An aspartate on a helix stood out in a site otherwise rich in alanine, offering a binder both a charged side chain and an accessible stretch of backbone. It belonged to the target, a heavy metal-associated domain-containing protein from Ferrovibrio, and the binder was a nanobody. Every structure and binding outcome here came from computation, and none from experiment.

Target sequence, possibly one domain of the protein: MYVLSIEGMTCEACKRAISTAIGLAAPGIPFEVDLARNQVRFNALPTTAQATVRNAIRDAGYGILETGSR

Starting nanobody: QVQLQESGGGLVQAGSSLRLACAATGSISSILITGWYRQAPGKQRGMVAIILRGGTAFYADSVKGRFTISRDNAKNTVYLQMNSLKPEDTATYYCHALAVSGRSPSGKADDYWGQGTQVTVSS

Backbone model:
Amino acid sequence: MYVLSIEGMTCEACKRAISTAIGLAAPGIPFEVDLARNQVRFNALPTTAQATVRNAIRDAGYGILETGSR
Amino acid sequence: QVQLQESGGGLVQAGSSLRLACAATGSISSILITGWYRQAPGKQRGMVAIILRGGTAFYADSVKGRFTISRDNAKNTVYLQMNSLKPEDTATYYCHALAVSGRSPSGKADDYWGQGTQVTVSS
């Protein structure tokens, strides 16, 4: 389980933007975006994809709190 | 609310270049994602290029190395530079934005689409 706590994900459109960014950056890797908890959750996120996913979230305009890990 | 207007399409020979522009007007609070999609006759609309707020761009495999998406935030305009055009690039090109309109108390965010601009590439 790899969990990212997201700053600024305050609305459904924010959730959609983050979902789109992750889906493009890490195609084929399943994830959930939880608006109520301000989290993105992966059952498994390969180490080689972690930076790519985090950068995509930041480039979509959202911050990441350093509280998530496997 | 938010209106998207494409321009720059046309009929060109294979190997030519075109630059599409999409101007966003109206009451715009923020643009979360913007990009270009295309639809050929009898096909579903497909992603061509998407650009995130931070400037990271993604491209369909069929256009990588030939097309470049860019954005002018001062003009709320996104561009698609299309080089080395091929007949298979023939399609109606649509601008898309996921945007939050205005200073509305609802903070409404929605998908906005342009009317489309035709690009035809002859051999």
């Amino acid at each position: 389980m790899y969990v990212l706590s997201i700053e600024g994900m305050t609305c459904e459109a924010c959730k959609r933007a983050i979902s789109t960014a992750i889906g493009l950056a890490a195609p084929g890797i399943p994830f959930e975006v939880d608006l109520a908890r301000n989290q993105v959750r992966f059952n498994a996120l390969p180490t080689t994809a972690q930076a790519t996913v985090r950068n995509a979230i930041r480039d979509a305009g959202y911050g990441i709190l350093e509280t998530g890990s496997r | 609310q938010v209106q998207l207007q494409e321009s720059g399409g046309g009929l060109v020979q294979a190997g030519s270049s075109l630059r599409l522009a999409c101007a966003a007007t109206g009451s715009i609070s923020s643009i979360l994602i913007t990009g270009w999609y295309r639809q050929a006759p009898g096909k579903q609309r497909g992603m061509v290029a998407i650009i995130l707020r931070g400037g990271t761009a993604f491209y369909a495999d069929s256009v990588k190395g030939r097309f470049t998406i860019s954005r002018d935030n001062a003009k709320n305009t996104v561009y698609l530079q299309m080089n080395s055009l091929k007949p298979e690039d023939t399609a109606t090109y649509y601008c898309h934005a996921l945007a939050v309109s205005g200073r509305s108390p609802s903070g409404k965010a929605d998908d906005y689409w342009g009317q489309g601009t035709q690009v035809t590439v002859s051999s």

Residues are numbered sequentially along each chain, with no antibody scheme. At the start, the binder's CDR2 loop met that aspartate, Asp59, through Leu52, Arg53, Gly54 and Thr56, while its Ile50 and Phe58 rested on target Leu24. Leu32 and Ile33 of CDR1, with Leu98 and Ala109 of CDR3, covered the target helix from Ala13 to Thr20, and binder Asp111 formed a salt bridge with target Arg16. Each design was made from the best one so far, the incumbent.

Introducing L98Y into the binder raised its predicted affinity for the target. Leucine at this CDR3 position had lain against target Arg16 and Ala17, whereas tyrosine covered Ala13 and Arg16, perhaps because a flat ring suited this alanine-rich surface. Binder Ala109 lost touch with Ala13, but in CDR2, Leu52 reached target Ala56 and the Thr56 backbone gained a hydrogen bond to Asp59. This design became the incumbent.

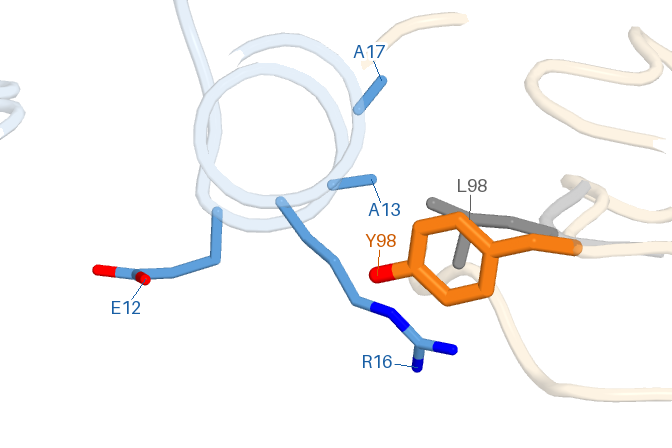
L98Y, with the old side chain in gray, the new one in orange, and target Glu12, Ala13, Arg16 and Ala17 in blue. In every panel, a dashed line is a polar contact in that particular model; only those that persist from model to model count as bonds in the text.

The prediction for T56S was a large setback. Serine kept the hydroxyl of the CDR2 threonine and its hydrogen bond to target Asp59, but the bond from its backbone disappeared. Binder Arg53 also lost its backbone bond to Asp59, and Leu52 left target Ala56, suggesting that in this design the loop sat differently without the methyl group.

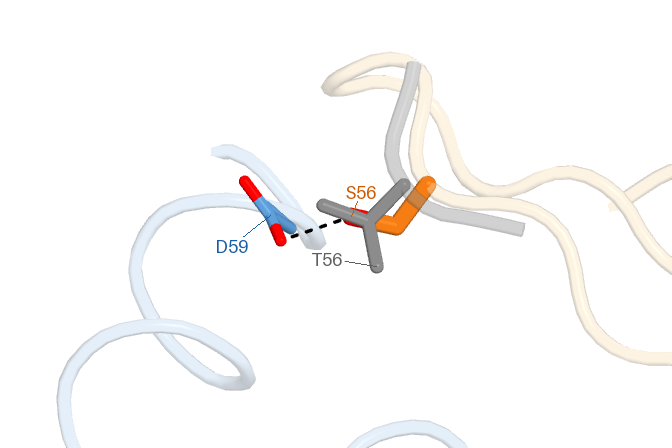
T56S beside target Asp59.

Once Y98W was introduced, the modelled interaction between binder and target weakened. Tryptophan touched target Ala13 and Arg16 as tyrosine had, and even added a hydrogen bond to the Ala13 backbone. The contacts did not explain the decline, and tyrosine stayed.

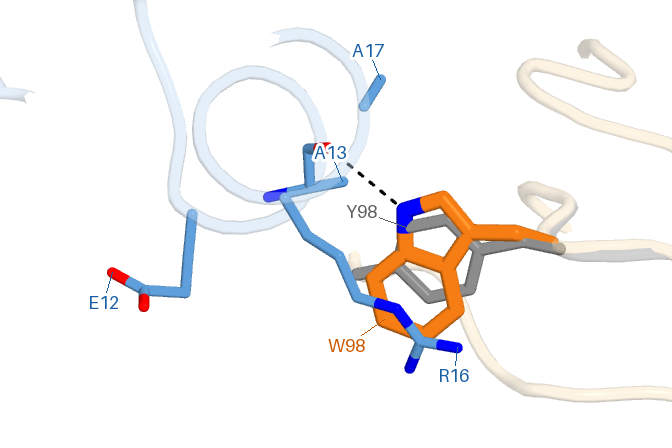
Y98W with target Glu12, Ala13, Arg16 and Ala17.

Introducing L32F and R53M together sharply lowered the predicted affinity. In CDR1, phenylalanine simply inherited leucine's contact with target Ala13. In CDR2, Met53 lacked arginine's backbone bond to target Asp59, Gly54 lost its own, and Leu52 moved from target Ala56 and Asp59 to Ala60. Although binder Thr56 gained a bond to the Asp59 backbone, the disturbed loop was a plausible cause; neither substitution was tested alone.

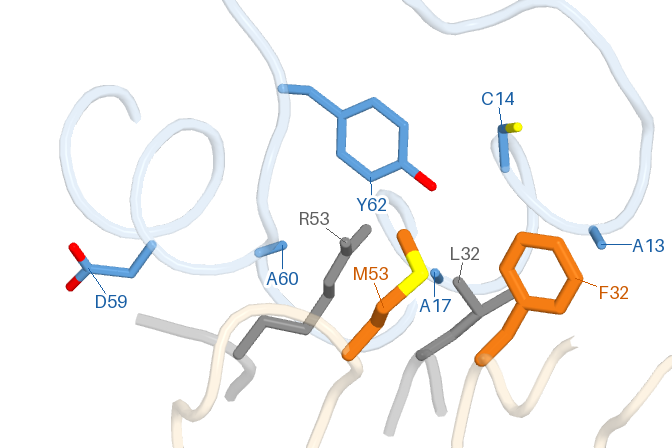
L32F and R53M with target Ala13, Cys14, Ala17, Asp59, Ala60 and Tyr62.

For T56S with K108R, the computed result was a large setback. Position 108 in CDR3 made no lasting contact as either lysine or arginine. Ser56 repeated its earlier pattern: binder positions 53 and 56 lost their backbone bonds to target Asp59, and Leu52 left target Ala56. The serine therefore seemed enough to account for the result.

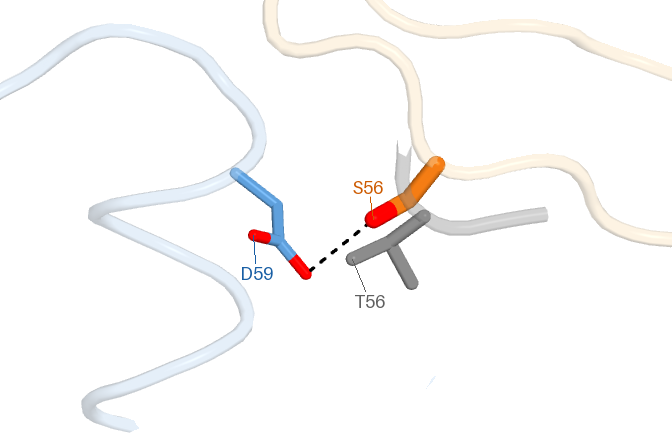
T56S, from the pair with K108R, beside target Asp59.

Once K108R was introduced alone, the predicted interaction persisted essentially unaltered. One positive side chain replaced another, and neither settled against the target, which supported blaming the serine in the previous design. The incumbent still carried only L98Y.

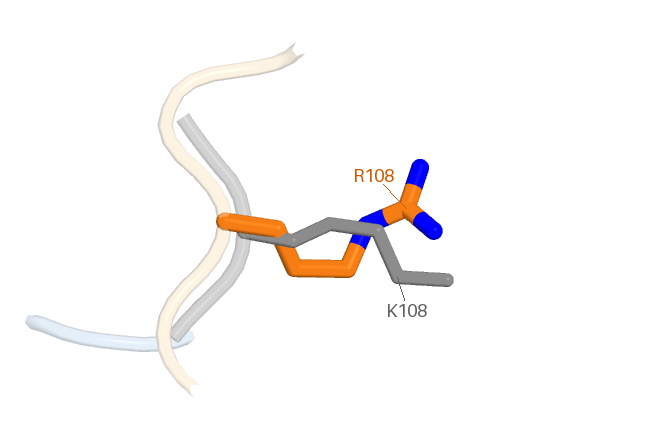
K108R, with no target residue near enough to be drawn.

Introducing L32Q and D110Y raised the binder's expected affinity. Where Leu32 had touched target Ala13, glutamine lay against target Tyr62 and hydrogen-bonded to it, something leucine's hydrocarbon side chain cannot do. Position 110 in CDR3 had no stable contact before or after. Binder Tyr98 now bonded to the Ala13 backbone and shifted its packing from Ala13 to Ala17, while Val100 picked up Ala13 and Leu52 left target Ala21. The glutamine offered the more visible explanation, but the credit could not be divided. Both substitutions entered the incumbent.

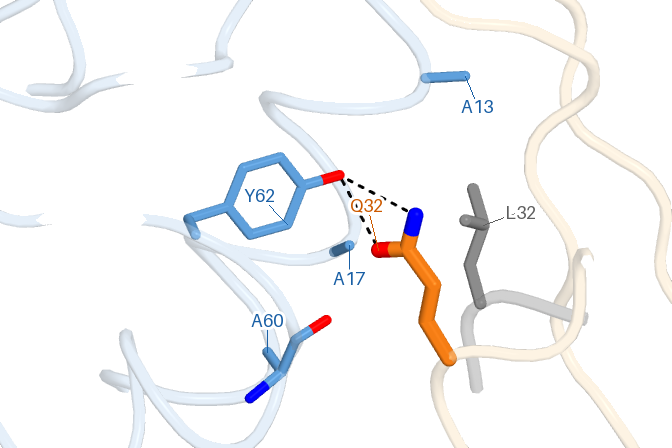
L32Q with target Ala13, Ala17, Ala60 and Tyr62.

On this new incumbent, Y98W amounted to a large predicted setback. Tyrosine had bonded to the backbone of target Ala13 while resting on Arg16 and Ala17; with tryptophan, the binder could not be placed reliably. The larger ring may have fitted poorly, though there were no trustworthy contacts to confirm it.

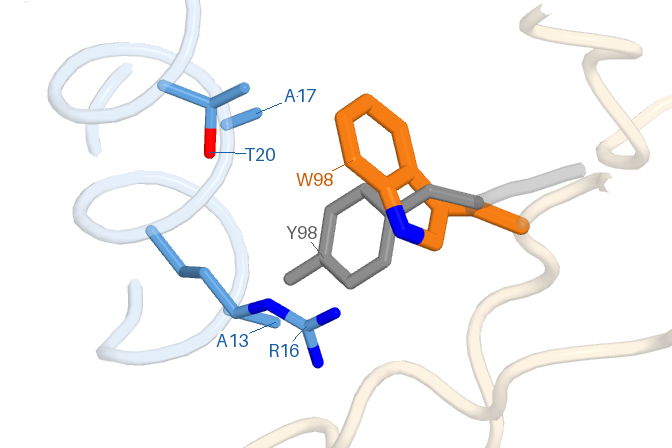
Y98W laid onto the earlier design's pose, with target Ala13, Arg16, Ala17 and Thr20.

Once G54E and T56I were introduced, the modelled interaction weakened greatly. Both original CDR2 residues had hydrogen-bonded to target Asp59, and the variant yielded no dependable binding arrangement. Glutamate would bring a negative charge near the aspartate, and isoleucine would remove a bonding hydroxyl, so either could have been responsible.

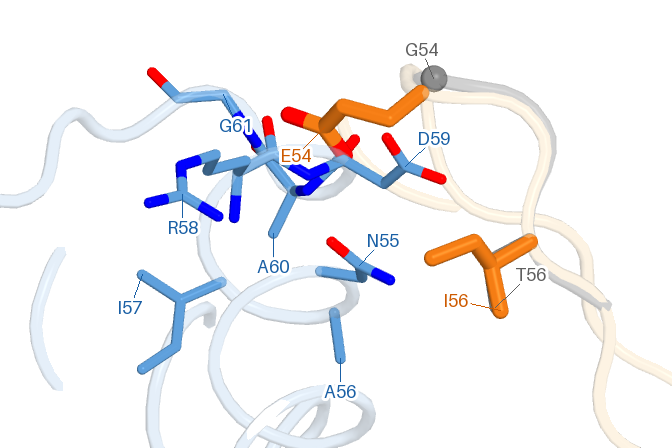
G54E and T56I laid onto the earlier design's pose, with the target stretch from Asn55 to Gly61.

Introducing G54R and S101T lowered the predicted affinity by a wide margin. Arg54 kept glycine's backbone bond to target Asp59 and also leaned against that residue, while position 101 in CDR3 remained without a steady partner. However, the binder shifted on the target, losing the Thr56 backbone bond to Asp59 and the holds of Tyr98 and Val100 on target Ala13. A seemingly attractive charge pairing had come with losses across the interface.

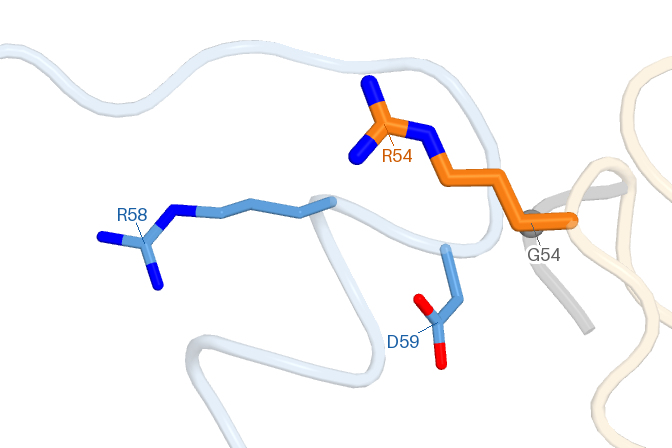
G54R with target Arg58 and Asp59.

The computed verdict on Y98L, a return to the starting residue, was a setback. Leucine still covered target Arg16 and Ala17 but had no hydroxyl to offer the Ala13 backbone, and binder Ser104 lost a backbone bond to target Thr10. Tyrosine may thus have helped to position other parts of CDR3.

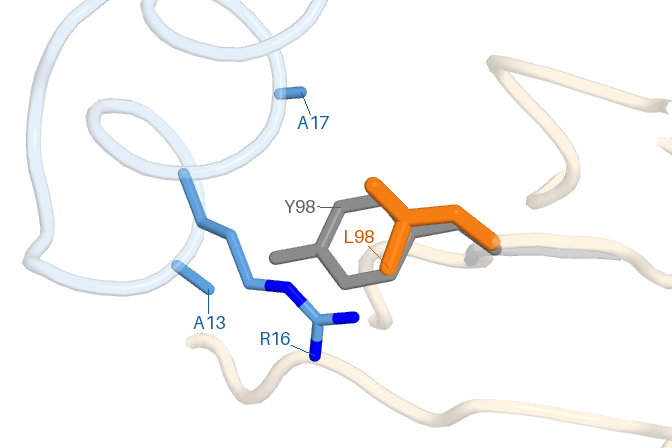
Y98L with target Ala13, Arg16 and Ala17.

With L52Q in place, the predicted interaction weakened severely. This CDR2 leucine had nestled against target Ala56 and Asp59, and no credible pose emerged with glutamine. A polar amide was probably a poor replacement where nonpolar packing had been available.

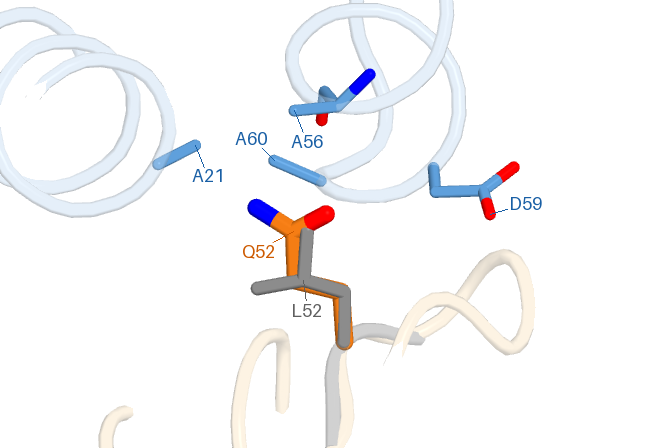
L52Q laid onto the earlier design's pose, with target Ala21, Ala56, Asp59 and Ala60.

Introducing F58L and K108Y greatly lowered the expected affinity. Phe58 in CDR2 had covered target Leu24 and Ala25, whereas binder Lys108 only grazed Ala13. The variant's position on the target was too uncertain to interpret. Losing the ring from a hydrophobic patch was a reasonable suspect, but the new tyrosine could not be cleared.

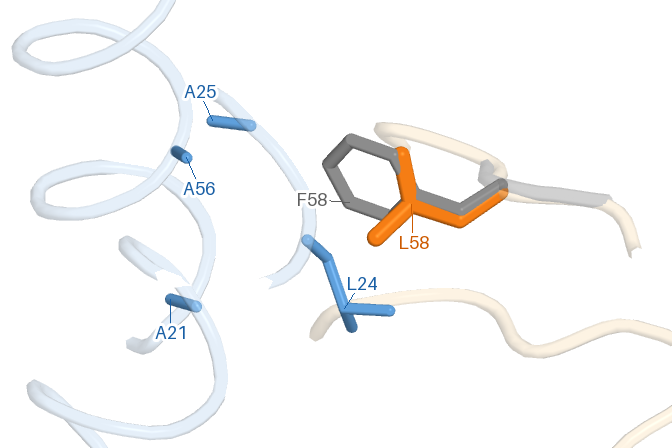
F58L laid onto the earlier design's pose, with target Ala21, Leu24, Ala25 and Ala56.

D111W came out as a large setback in the predictions. The CDR3 aspartate had formed a salt bridge with target Arg16, and tryptophan merely lay against that residue. Aromatic rings can pair well with arginine, but here the ring apparently could not replace an opposite charge.

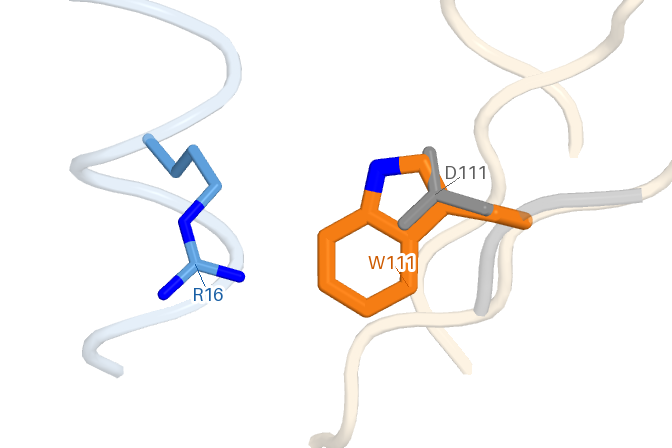
D111W beside target Arg16.

Once T56S was introduced into the incumbent carrying L32Q, L98Y and D110Y, the modelled interaction strengthened. This time serine preserved everything threonine had done at target Asp59, including the hydrogen bond from its backbone, and its neighbours lost nothing. The unchanged contacts did not explain the gain. Still, the reversal after L32Q and D110Y showed that a substitution's effect can depend on the rest of the binder. Ser56 was carried forward.

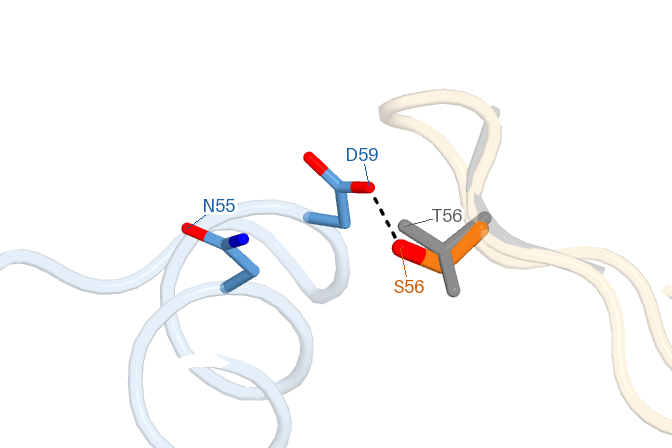
T56S with target Asn55 and Asp59.

Introducing A109S lowered the binder's predicted affinity. By now this CDR3 alanine was again touching target Ala13, and serine did the same. The added hydroxyl gained no hydrogen bond to the target, so it may have brought only the cost of placing a polar group against a methyl.

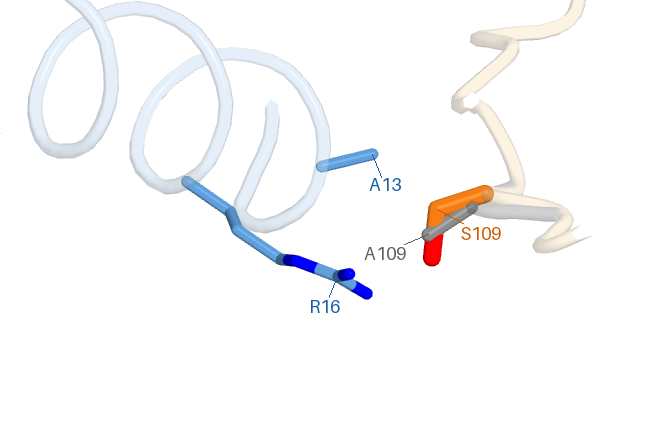
A109S with target Ala13 and Arg16.

The prediction for Y98L, now alongside Ser56, was again a setback. Contact with target Arg16 and Ala17 survived, but the bond to the Ala13 backbone went, as did the one between binder Ser104 and target Thr10. The preference for tyrosine held with either residue at position 56.

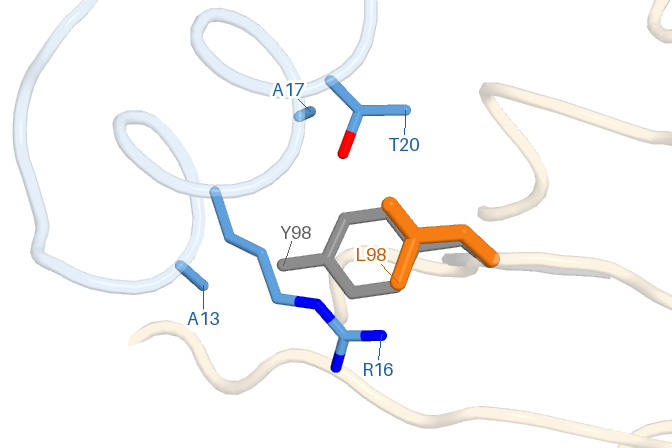
Y98L with target Ala13, Arg16, Ala17 and Thr20.

Once T34M and K108R were introduced, the computed interaction weakened markedly. Position 34 in CDR1 had no consistent target contact in either form, and Arg108 only brushed target Ala13, as lysine had. Binder Arg53 gained contact with target Ala60, while Ser104 lost its bond to Thr10. Because K108R had been neutral earlier, an indirect effect of the bulkier methionine seemed likelier, although that test had used a different incumbent.

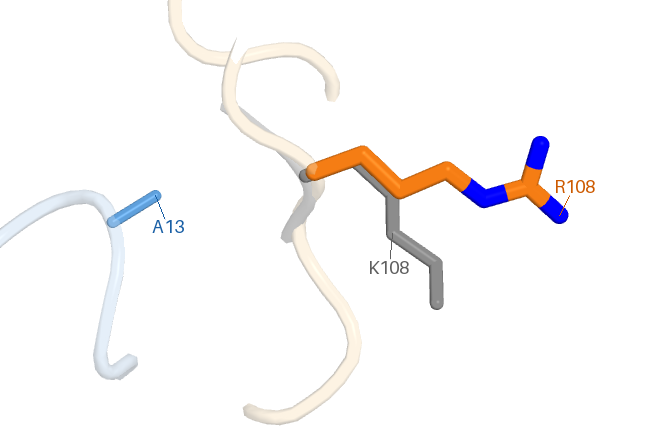
K108R beside target Ala13.

Introducing G54L and D111Y steeply lowered the predicted affinity. Gly54 had bonded to the backbone of target Asp59, and Asp111 had paired with target Arg16; without them, no convincing complex was obtained. Tyrosine removed the charge needed for the salt bridge, and leucine may have strained the CDR2 turn, but their effects could not be separated.

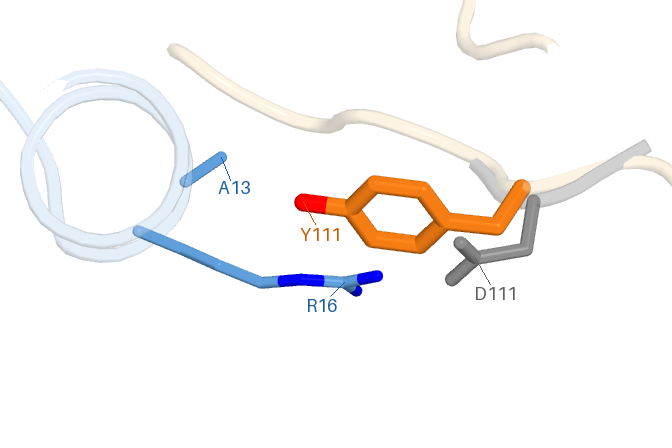
D111Y laid onto the earlier design's pose, with target Ala13 and Arg16.

The best design overall carried L32Q, T56S, L98Y and D110Y. It was predicted to bind far better than the starting nanobody, and its interface was modelled with confidence.

Final sequence: QVQLQESGGGLVQAGSSLRLACAATGSISSIQITGWYRQAPGKQRGMVAIILRGGSAFYADSVKGRFTISRDNAKNTVYLQMNSLKPEDTATYYCHAYAVSGRSPSGKAYDYWGQGTQVTVSS

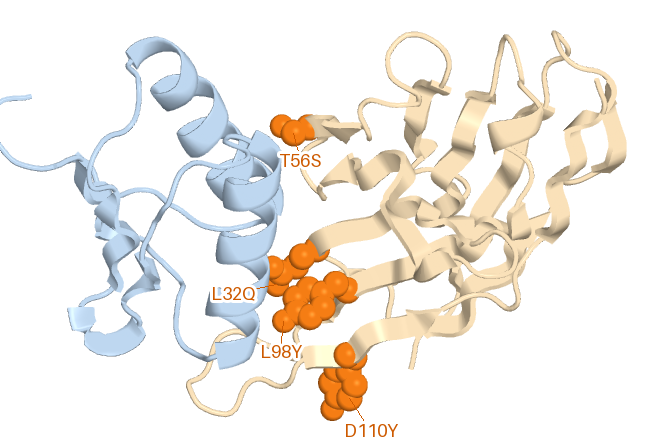
The whole final complex, with the target in pale blue, the binder in pale orange, and the side chains changed by L32Q, T56S, L98Y and D110Y as orange spheres.

Against this target, the predictions favored a CDR2 that held Asp59 through the backbones of Arg53 and Gly54 and a small hydroxyl-bearing residue at 56, with serine preferred only once Gln32 and Tyr110 were present. Nonpolar side chains surrounded that anchor: Leu52 on target Ala56, Ile50 and Phe58 on the Leu24 patch, and Ile33 on Ala17 and Thr20. In CDR3, the predictions favored tyrosine at 98 over leucine or tryptophan, alanine over serine at 109, and the negative charge of Asp111 opposite target Arg16. Binder Gln32, favored together with Tyr110, supplied an amide for target Tyr62, while binder Arg103 and Ser104 bonded through their backbones to target Thr10, with Arg103 also reaching Gly61 and Tyr62. The changes to avoid were a polar residue at 52 and loss of the charge at 111. On the weaker evidence of paired substitutions, the predictions also favored keeping Thr34, Arg53, the ring of Phe58 and the glycine at 54.